The surface our binder covered was a broad greasy sheet face on the target, an ester cyclase from bacteria, with aromatic side chains in its middle, acidic residues at one edge, and a helix and several loops around the rim. The binder was a small protein of three helices that lay across it. Both the structures and the outcomes I'll describe were computed: each effect is a model's judgement of the interface, and no experiment has confirmed any of them.

The target's sequence was: MAPPIYYIARGFMFVLSSMIAKKLNYLFIPILMFSVANTSLATEDEKMKILEKNRNTVTRYFEEVWNQGKLDVLDEILSPEYINHSPGFENPKPGSEGLKPIVSAIRNGFPDLKYIIEKLIVTDDYVAVYVTMTGTHTGVFFGIEPTGRKIEVHQMQFERIVDGKMIEHWRVTDDLSMMRQLDQIK

The binder we started from was: DDDDDKQILKKIILFLILYIASYQPFFGSMIKAFKNEGISEEEIKEALEKQSARLNIMKEIMEKV

Here is the predicted structure of the unmutated complex.
Amino acid sequence: MAPPIYYIARGFMFVLSSMIAKKLNYLFIPILMFSVANTSLATEDEKMKILEKNRNTVTRYFEEVWNQGKLDVLDEILSPEYINHSPGFENPKPGSEGLKPIVSAIRNGFPDLKYIIEKLIVTDDYVAVYVTMTGTHTGVFFGIEPTGRKIEVHQMQFERIVDGKMIEHWRVTDDLSMMRQLDQIK
Amino acid sequence: DDDDDKQILKKIILFLILYIASYQPFFGSMIKAFKNEGISEEEIKEALEKQSARLNIMKEIMEKV
């Protein structure tokens, strides 16, 4: 039985690269190897730019929008077709118009809201984020009157990104810890 | 190609995170349930405990990458 397809493809790529280098060990090899290497570097450079752009989009989402309340940044970093699969509110509008009220409502409940990015896993089309959310409950939050209590809860978020803009969002919050910290459940 | 293998692993992990995240209850529905819309506190606690367990699994997976 043949090994997994990715292993076979990877093996062929390495063998071909090695065979080309060894068979072209003549006066012209430095020129060919330079052209192949430059092509590979350009491809990796473009991939790294995509990853850095995706990282920057998610970083601005937490630092500028959530931590600083700069809602207009959402118009820059969200696709007009953005869908929030974990809104906390019913039937949000797509795009930035649906997310701005959610950010405002949560920041009203916790005006000192702070997201700390613990870890990012960045790819060319998705970013997974592990964050810690802190704040002091001094405003109304989902109908809960201010408790004055502090929260420190963890979240996992998953962002689909196209052309450096967030187009889909999922979130898991440790809501048990949040409800206990707000003295709403034992 | 170790970089390609690492990228494949990251995508597998992101798929698992997406799968788990797709089962999150809607937070507004949880607040309504807590405000006594016919769901017991015990049922709410059980759902929240399952959510916390899933989140801890996702955290552990991400920390190993």

On the target, I121, Y126, A128, M156, F158, W170 and V172 formed the greasy face, D124 and D125 the acidic edge, and D175, L176 and M179 part of the rim helix. Each mutant was built on the best design so far, which I'll call the template.

The first mutant carried two mutations, F34Y in helix 2 and I44F in helix 3, and computed binding went up. In the template, F34 had packed against the target's M179 and I185, while I44 only grazed I185. In the mutant, F44 took over both of those contacts and Y34 was left lightly touching Q184. A likely reason is that the larger aromatic ring at 44 covered this greasy patch better, though the two changes came together. Both went into the template.

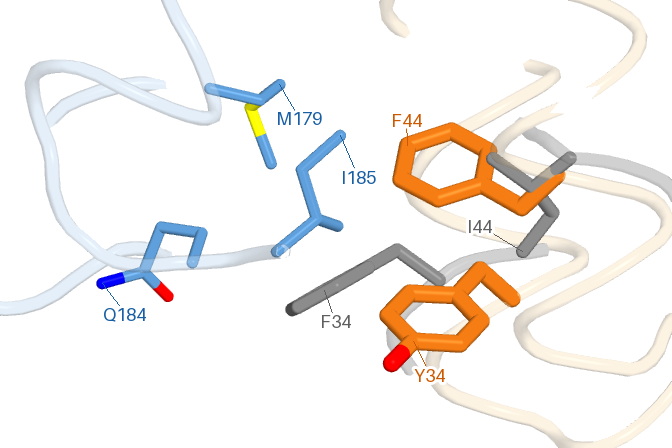
F34Y and I44F beside the target's M179, Q184 and I185, with the old side chains in gray, the new ones in orange and the target's residues in blue. Throughout, dashed lines are the polar contacts of just the one model drawn; a bond that most other predictions lack is treated as absent in the text.

D5A and S22P, both in helix 1, came as a pair, and computed binding stayed level. D5 had rested on the target's I5, and A5 reached nothing steadily. S22 had touched the target's F28, and P22 lost that too. Both contacts were probably peripheral, so little was at stake. The template stayed as it was.

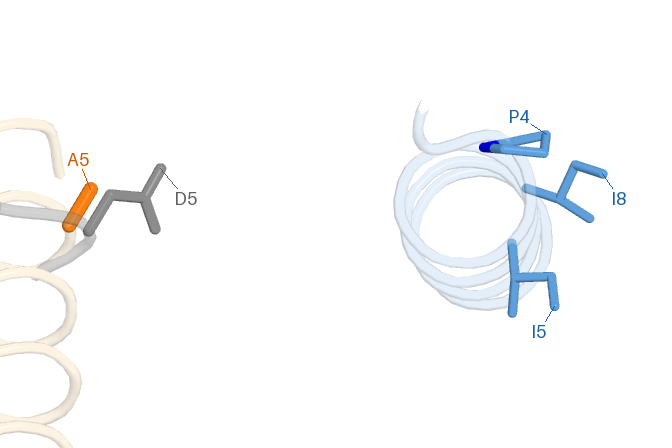
D5A near the target's P4, I5 and I8.

I12F and I17Y, again in helix 1, left computed binding about where it was. F12 found no steady partner on the target. Y17 looked busier than I17: it kept F158, added M156 and Q157, and its side chain hydrogen-bonded to the backbone of Q157. The contacts don't explain why that brought no gain. Neither mutation was kept.

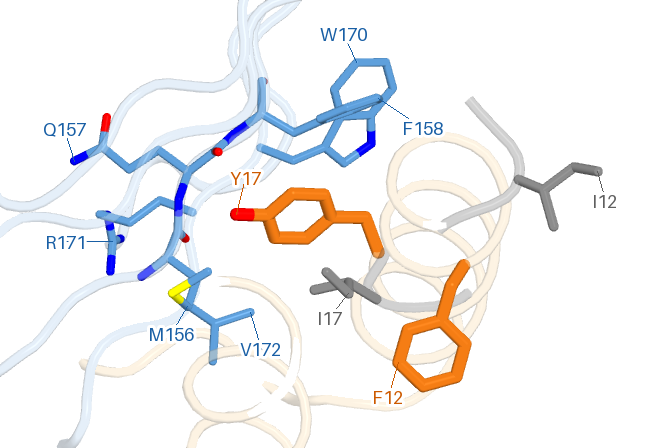
I17Y and I12F, with the target's M156, Q157, F158, W170, R171 and V172.

With Q51V and E63D, both in helix 3, computed binding rose. Q51 had packed on V172 and hydrogen-bonded to D175 and to the backbone of T173; V51 gave up those bonds and only brushed the same three residues. At the other site, E63 had barely met the target's K119, whereas D63 formed a salt bridge with it. That pairing of opposite charges may have outweighed the lost hydrogen bonds, but the mutations were never separated. The template now carried both.

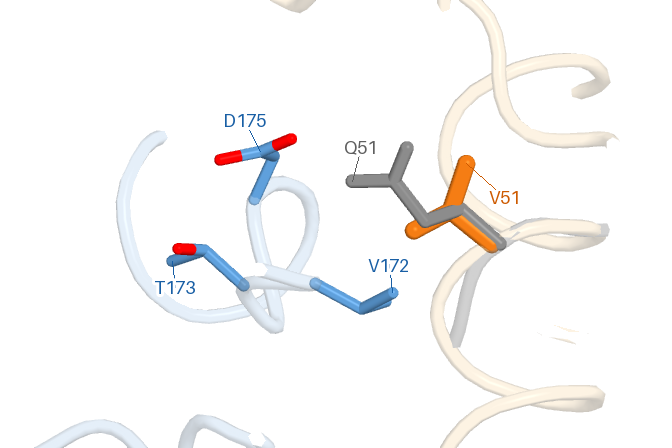
Q51V beside the target's V172, T173 and D175.

F27E, at the start of helix 2, brought computed binding down. F27 had sat among F142, D175, M178 and M179. E27 gained a salt bridge with R171 and a hydrogen bond to T173, yet it also put a negative charge close to D175. Swapping a greasy ring for a charge in a largely greasy spot, next to an acid, probably cost more than the new polar contacts returned. F27 stayed in the template.

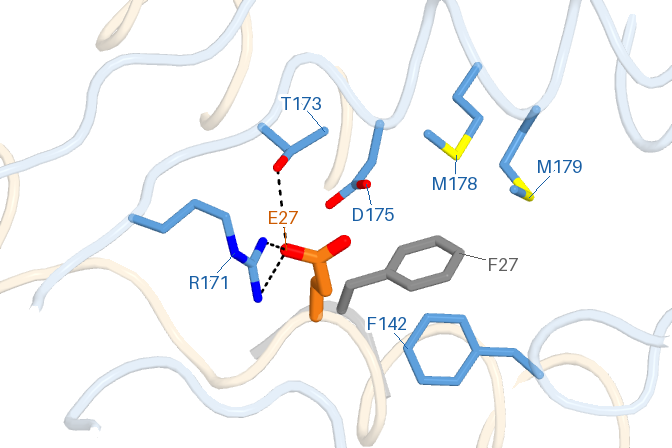
F27E among the target's F142, R171, T173, D175, M178 and M179.

I12F returned, this time with I31Y in helix 2, and computed binding did not move appreciably. F12 again had no steady contact. Y31 packed on I144 of the target just as I31 had, so the main contact was preserved, which fits the flat result. Elsewhere, K32 lost a salt bridge with E90. The template was unchanged.

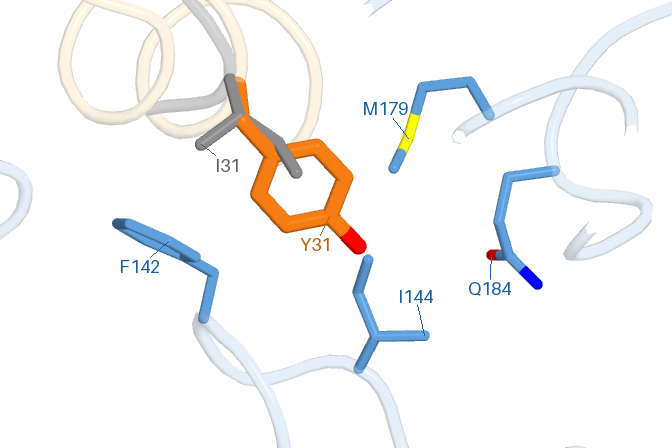
I31Y near the target's F142, I144, M179 and Q184.

L9V in helix 1 and F27W in helix 2 were made together, and computed binding dropped steeply. V9 lost the contact L9 had made with the target's I8. W27 held on to D175 but no longer packed on F142, M178 or M179. Tryptophan is aromatic too, so its greater size may be what this site could not take, although L9V could have contributed. The template kept L9 and F27.

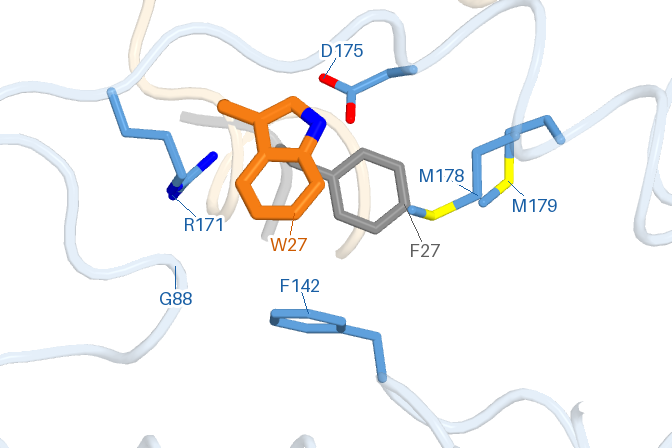
F27W beside the target's G88, F142, R171, D175, M178 and M179.

F44Y, a single mutation in helix 3, sent computed binding down. The ring still packed on M179 and I185, exactly the partners F44 had. What changed at the site itself was one added hydroxyl, and a polar group in so greasy a place is a plausible cost. The template kept F44.

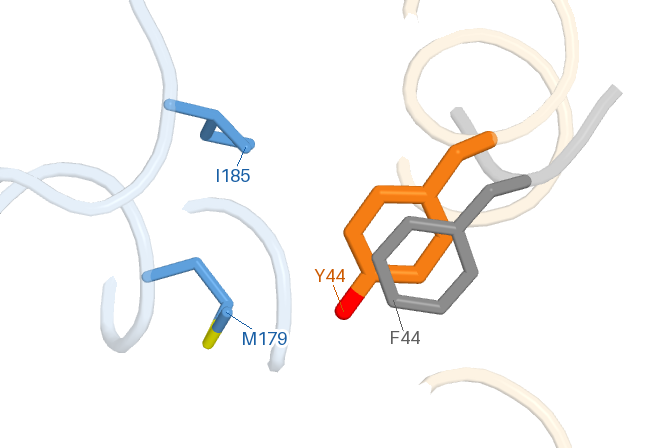
F44Y against the target's M179 and I185.

F44Q came with E49K, also in helix 3, and computed binding fell a long way. Q44 had no steady contact at all, so M179 and I185 lost their aromatic partner. K49 only skimmed L176, where E49 had packed. Losing the greasy ring probably mattered, but this mutant couldn't tell us how much of the fall belonged to E49K. Both mutations were dropped.

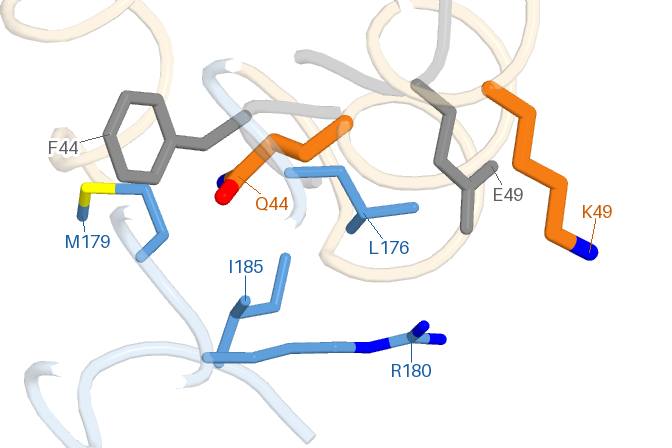
F44Q and E49K with the target's L176, M179, R180 and I185.

D5A was tried again, now with Q7M, and computed binding was essentially unchanged. Neither D5 nor A5 had a steady contact in this context. M7 kept Q7's partners on the target, T39 and T123, and added L51. One more greasy contact near the edge of the interface seemingly counted for little. The template stood.

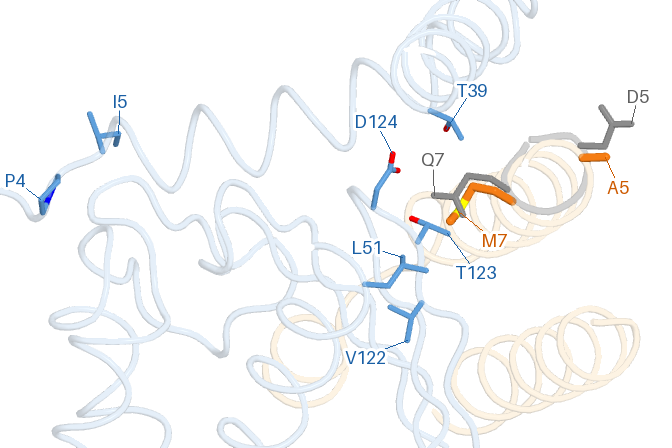
Q7M and D5A near the target's P4, I5, T39, L51, V122, T123 and D124.

A21E, near the end of helix 1, raised computed binding by a large margin. A21 had only packed on F158; E21 packed on W170 and hydrogen-bonded to it, which alanine's side chain cannot do. The whole binder also shifted. L9 now reached I121, I13 reached Y126, and K10 made a salt bridge with D125, while D4 lost its salt bridge with K47. The new bond at 21 may have helped, but it can't be separated from that shift. E21 joined the template.

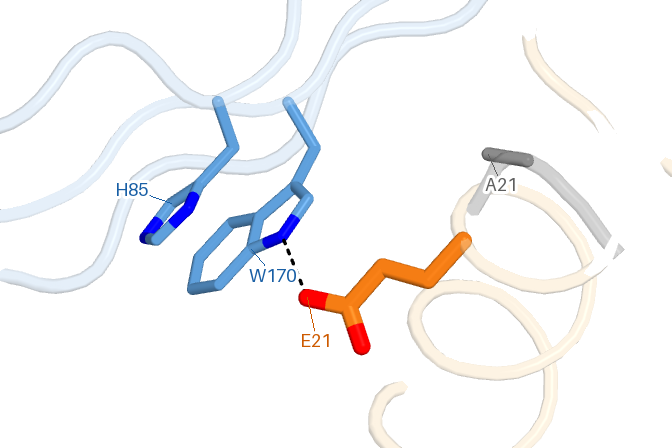
A21E beside the target's H85 and W170.

Q24R, in the loop between helices 1 and 2, lowered computed binding. Q24's side chain had hydrogen-bonded to S86 and to the backbone of H85. R24 kept the H85 bond and packed on that residue, but lost S86. The longer, charged side chain perhaps suited this spot less well than the shorter, neutral one. Q24 was retained.

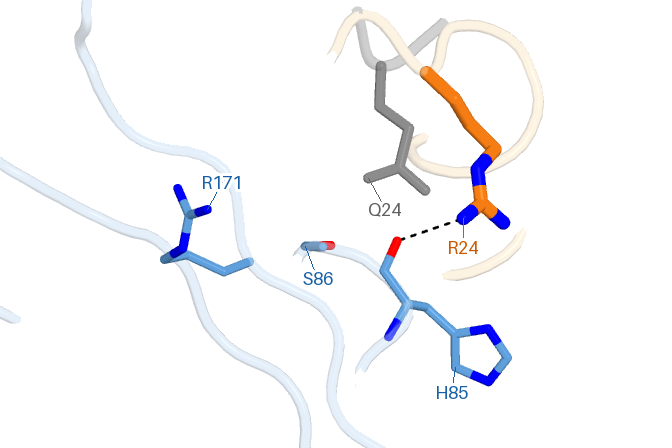
Q24R at the target's H85, S86 and R171.

E21M and M58A, in helices 1 and 3, were combined, and computed binding declined. M21 spread over M156, Q157, F158, W170, R171 and V172, but the hydrogen bond to W170 was gone. A58 merely touched M156, where M58 had also packed on F158 and V172. The binder shifted again, and K10 lost its salt bridge with D125 as K11 gained one with D124. The small alanine probably left the sheet less well covered, though the pair can't be divided. The template kept E21 and M58.

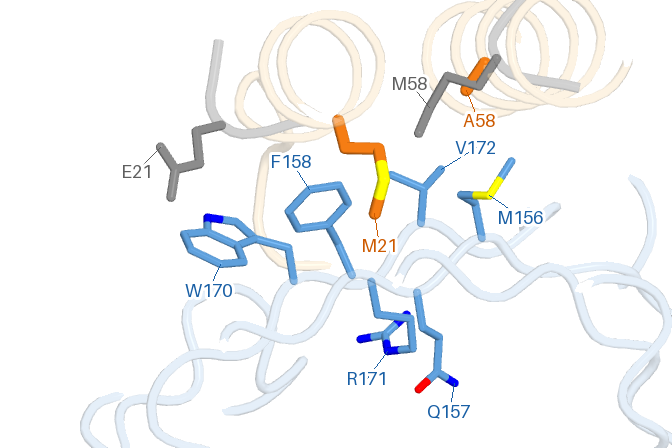
E21M and M58A over the target's M156, Q157, F158, W170, R171 and V172.

F26P, in the same loop as Q24, made computed binding worse. F26 had packed on P87, while P26 hardly met G88. Nearby, Q24 lost its hydrogen bonds to H85 and S86 and picked up one to the backbone of R171. Proline is smaller and more rigid than phenylalanine, so both the lost ring and a disturbed loop could be to blame. F26 remained.

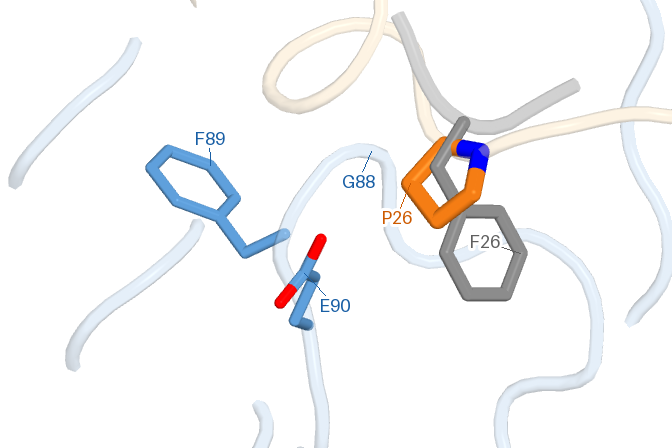
F26P near the target's G88, F89 and E90.

L48V and E49K, neighbors in helix 3, together caused a severe drop in computed binding. V48 still packed on D175 and L176 but no longer reached M179, as expected of a shorter side chain. K49 packed on L176 much as E49 had, so the listed contacts don't account for the size of the fall. The template kept L48 and E49.

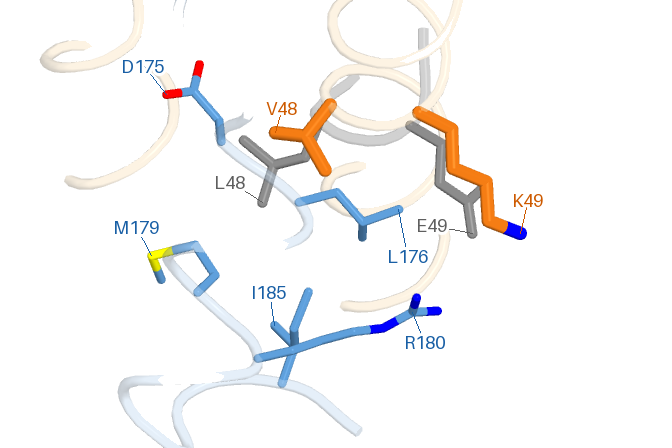
L48V and E49K with the target's D175, L176, M179, R180 and I185.

D2N in helix 1 and L55F in helix 3 left computed binding roughly level. Residue 2 had no steady contact before or after. F55 kept M156, V172 and D174 and added H154, Q155 and T173, but I13 lost F158 elsewhere, which may have offset the gain. Neither mutation was adopted.

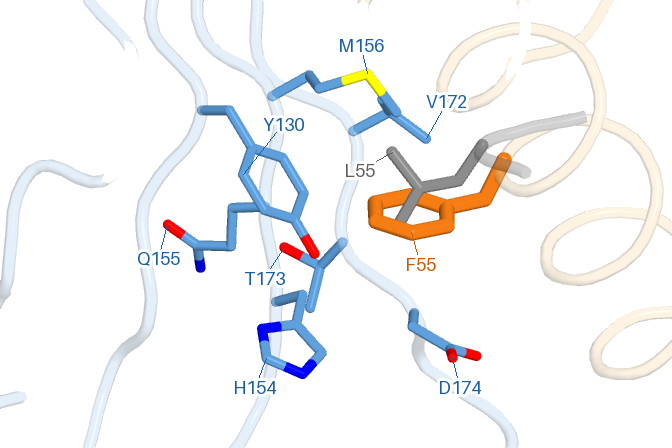
L55F among the target's Y130, H154, Q155, M156, V172, T173 and D174.

That was the last mutant, so the template carrying F34Y, I44F, Q51V, E63D and A21E was the best design overall, with computed binding far above the start and a confidently predicted interface.

The final binder's sequence was: DDDDDKQILKKIILFLILYIESYQPFFGSMIKAYKNEGISEEEFKEALEKVSARLNIMKEIMDKV

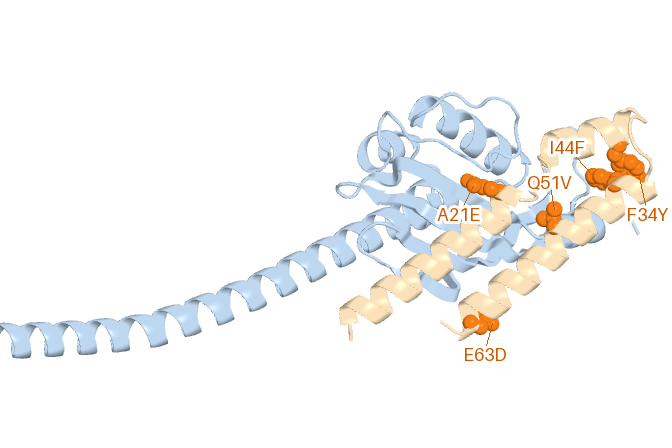
The whole final complex, with the target in pale blue, the binder in pale orange and the side chains that differ from the start as orange spheres.

So what does this target want from a binder? The predictions favor a greasy core over the sheet: L9, I13, I17 and I20 from helix 1, with L55 and M58 from helix 3, covering I121, Y126, F158 and V172. There is some latitude here, since I17Y and L55F, each tried with a partner, brought no gain and no loss.

The rim was pickier. Position 27 favored phenylalanine: glutamate lowered computed binding, and so did tryptophan, though alongside L9V. Position 44 also favored phenylalanine, against M179 and I185. Adding only a hydroxyl there hurt, and glutamine did badly in company with E49K. L48 and E49 are best left alone, with the caution that E49K appeared in two steep falls but never by itself.

Polar side chains paid off where they had a defined partner: E21 at W170, Q24 at S86 and the backbone of H85, and K10 at the acidic D124 and D125. F26 belongs against P87, and proline was a poor replacement. Changes at positions 2, 5, 7 and 12 made little difference in the pairs tested. What the predictions warn against is putting charge or extra polarity into the greasy rim, and counting contacts as though more were always better.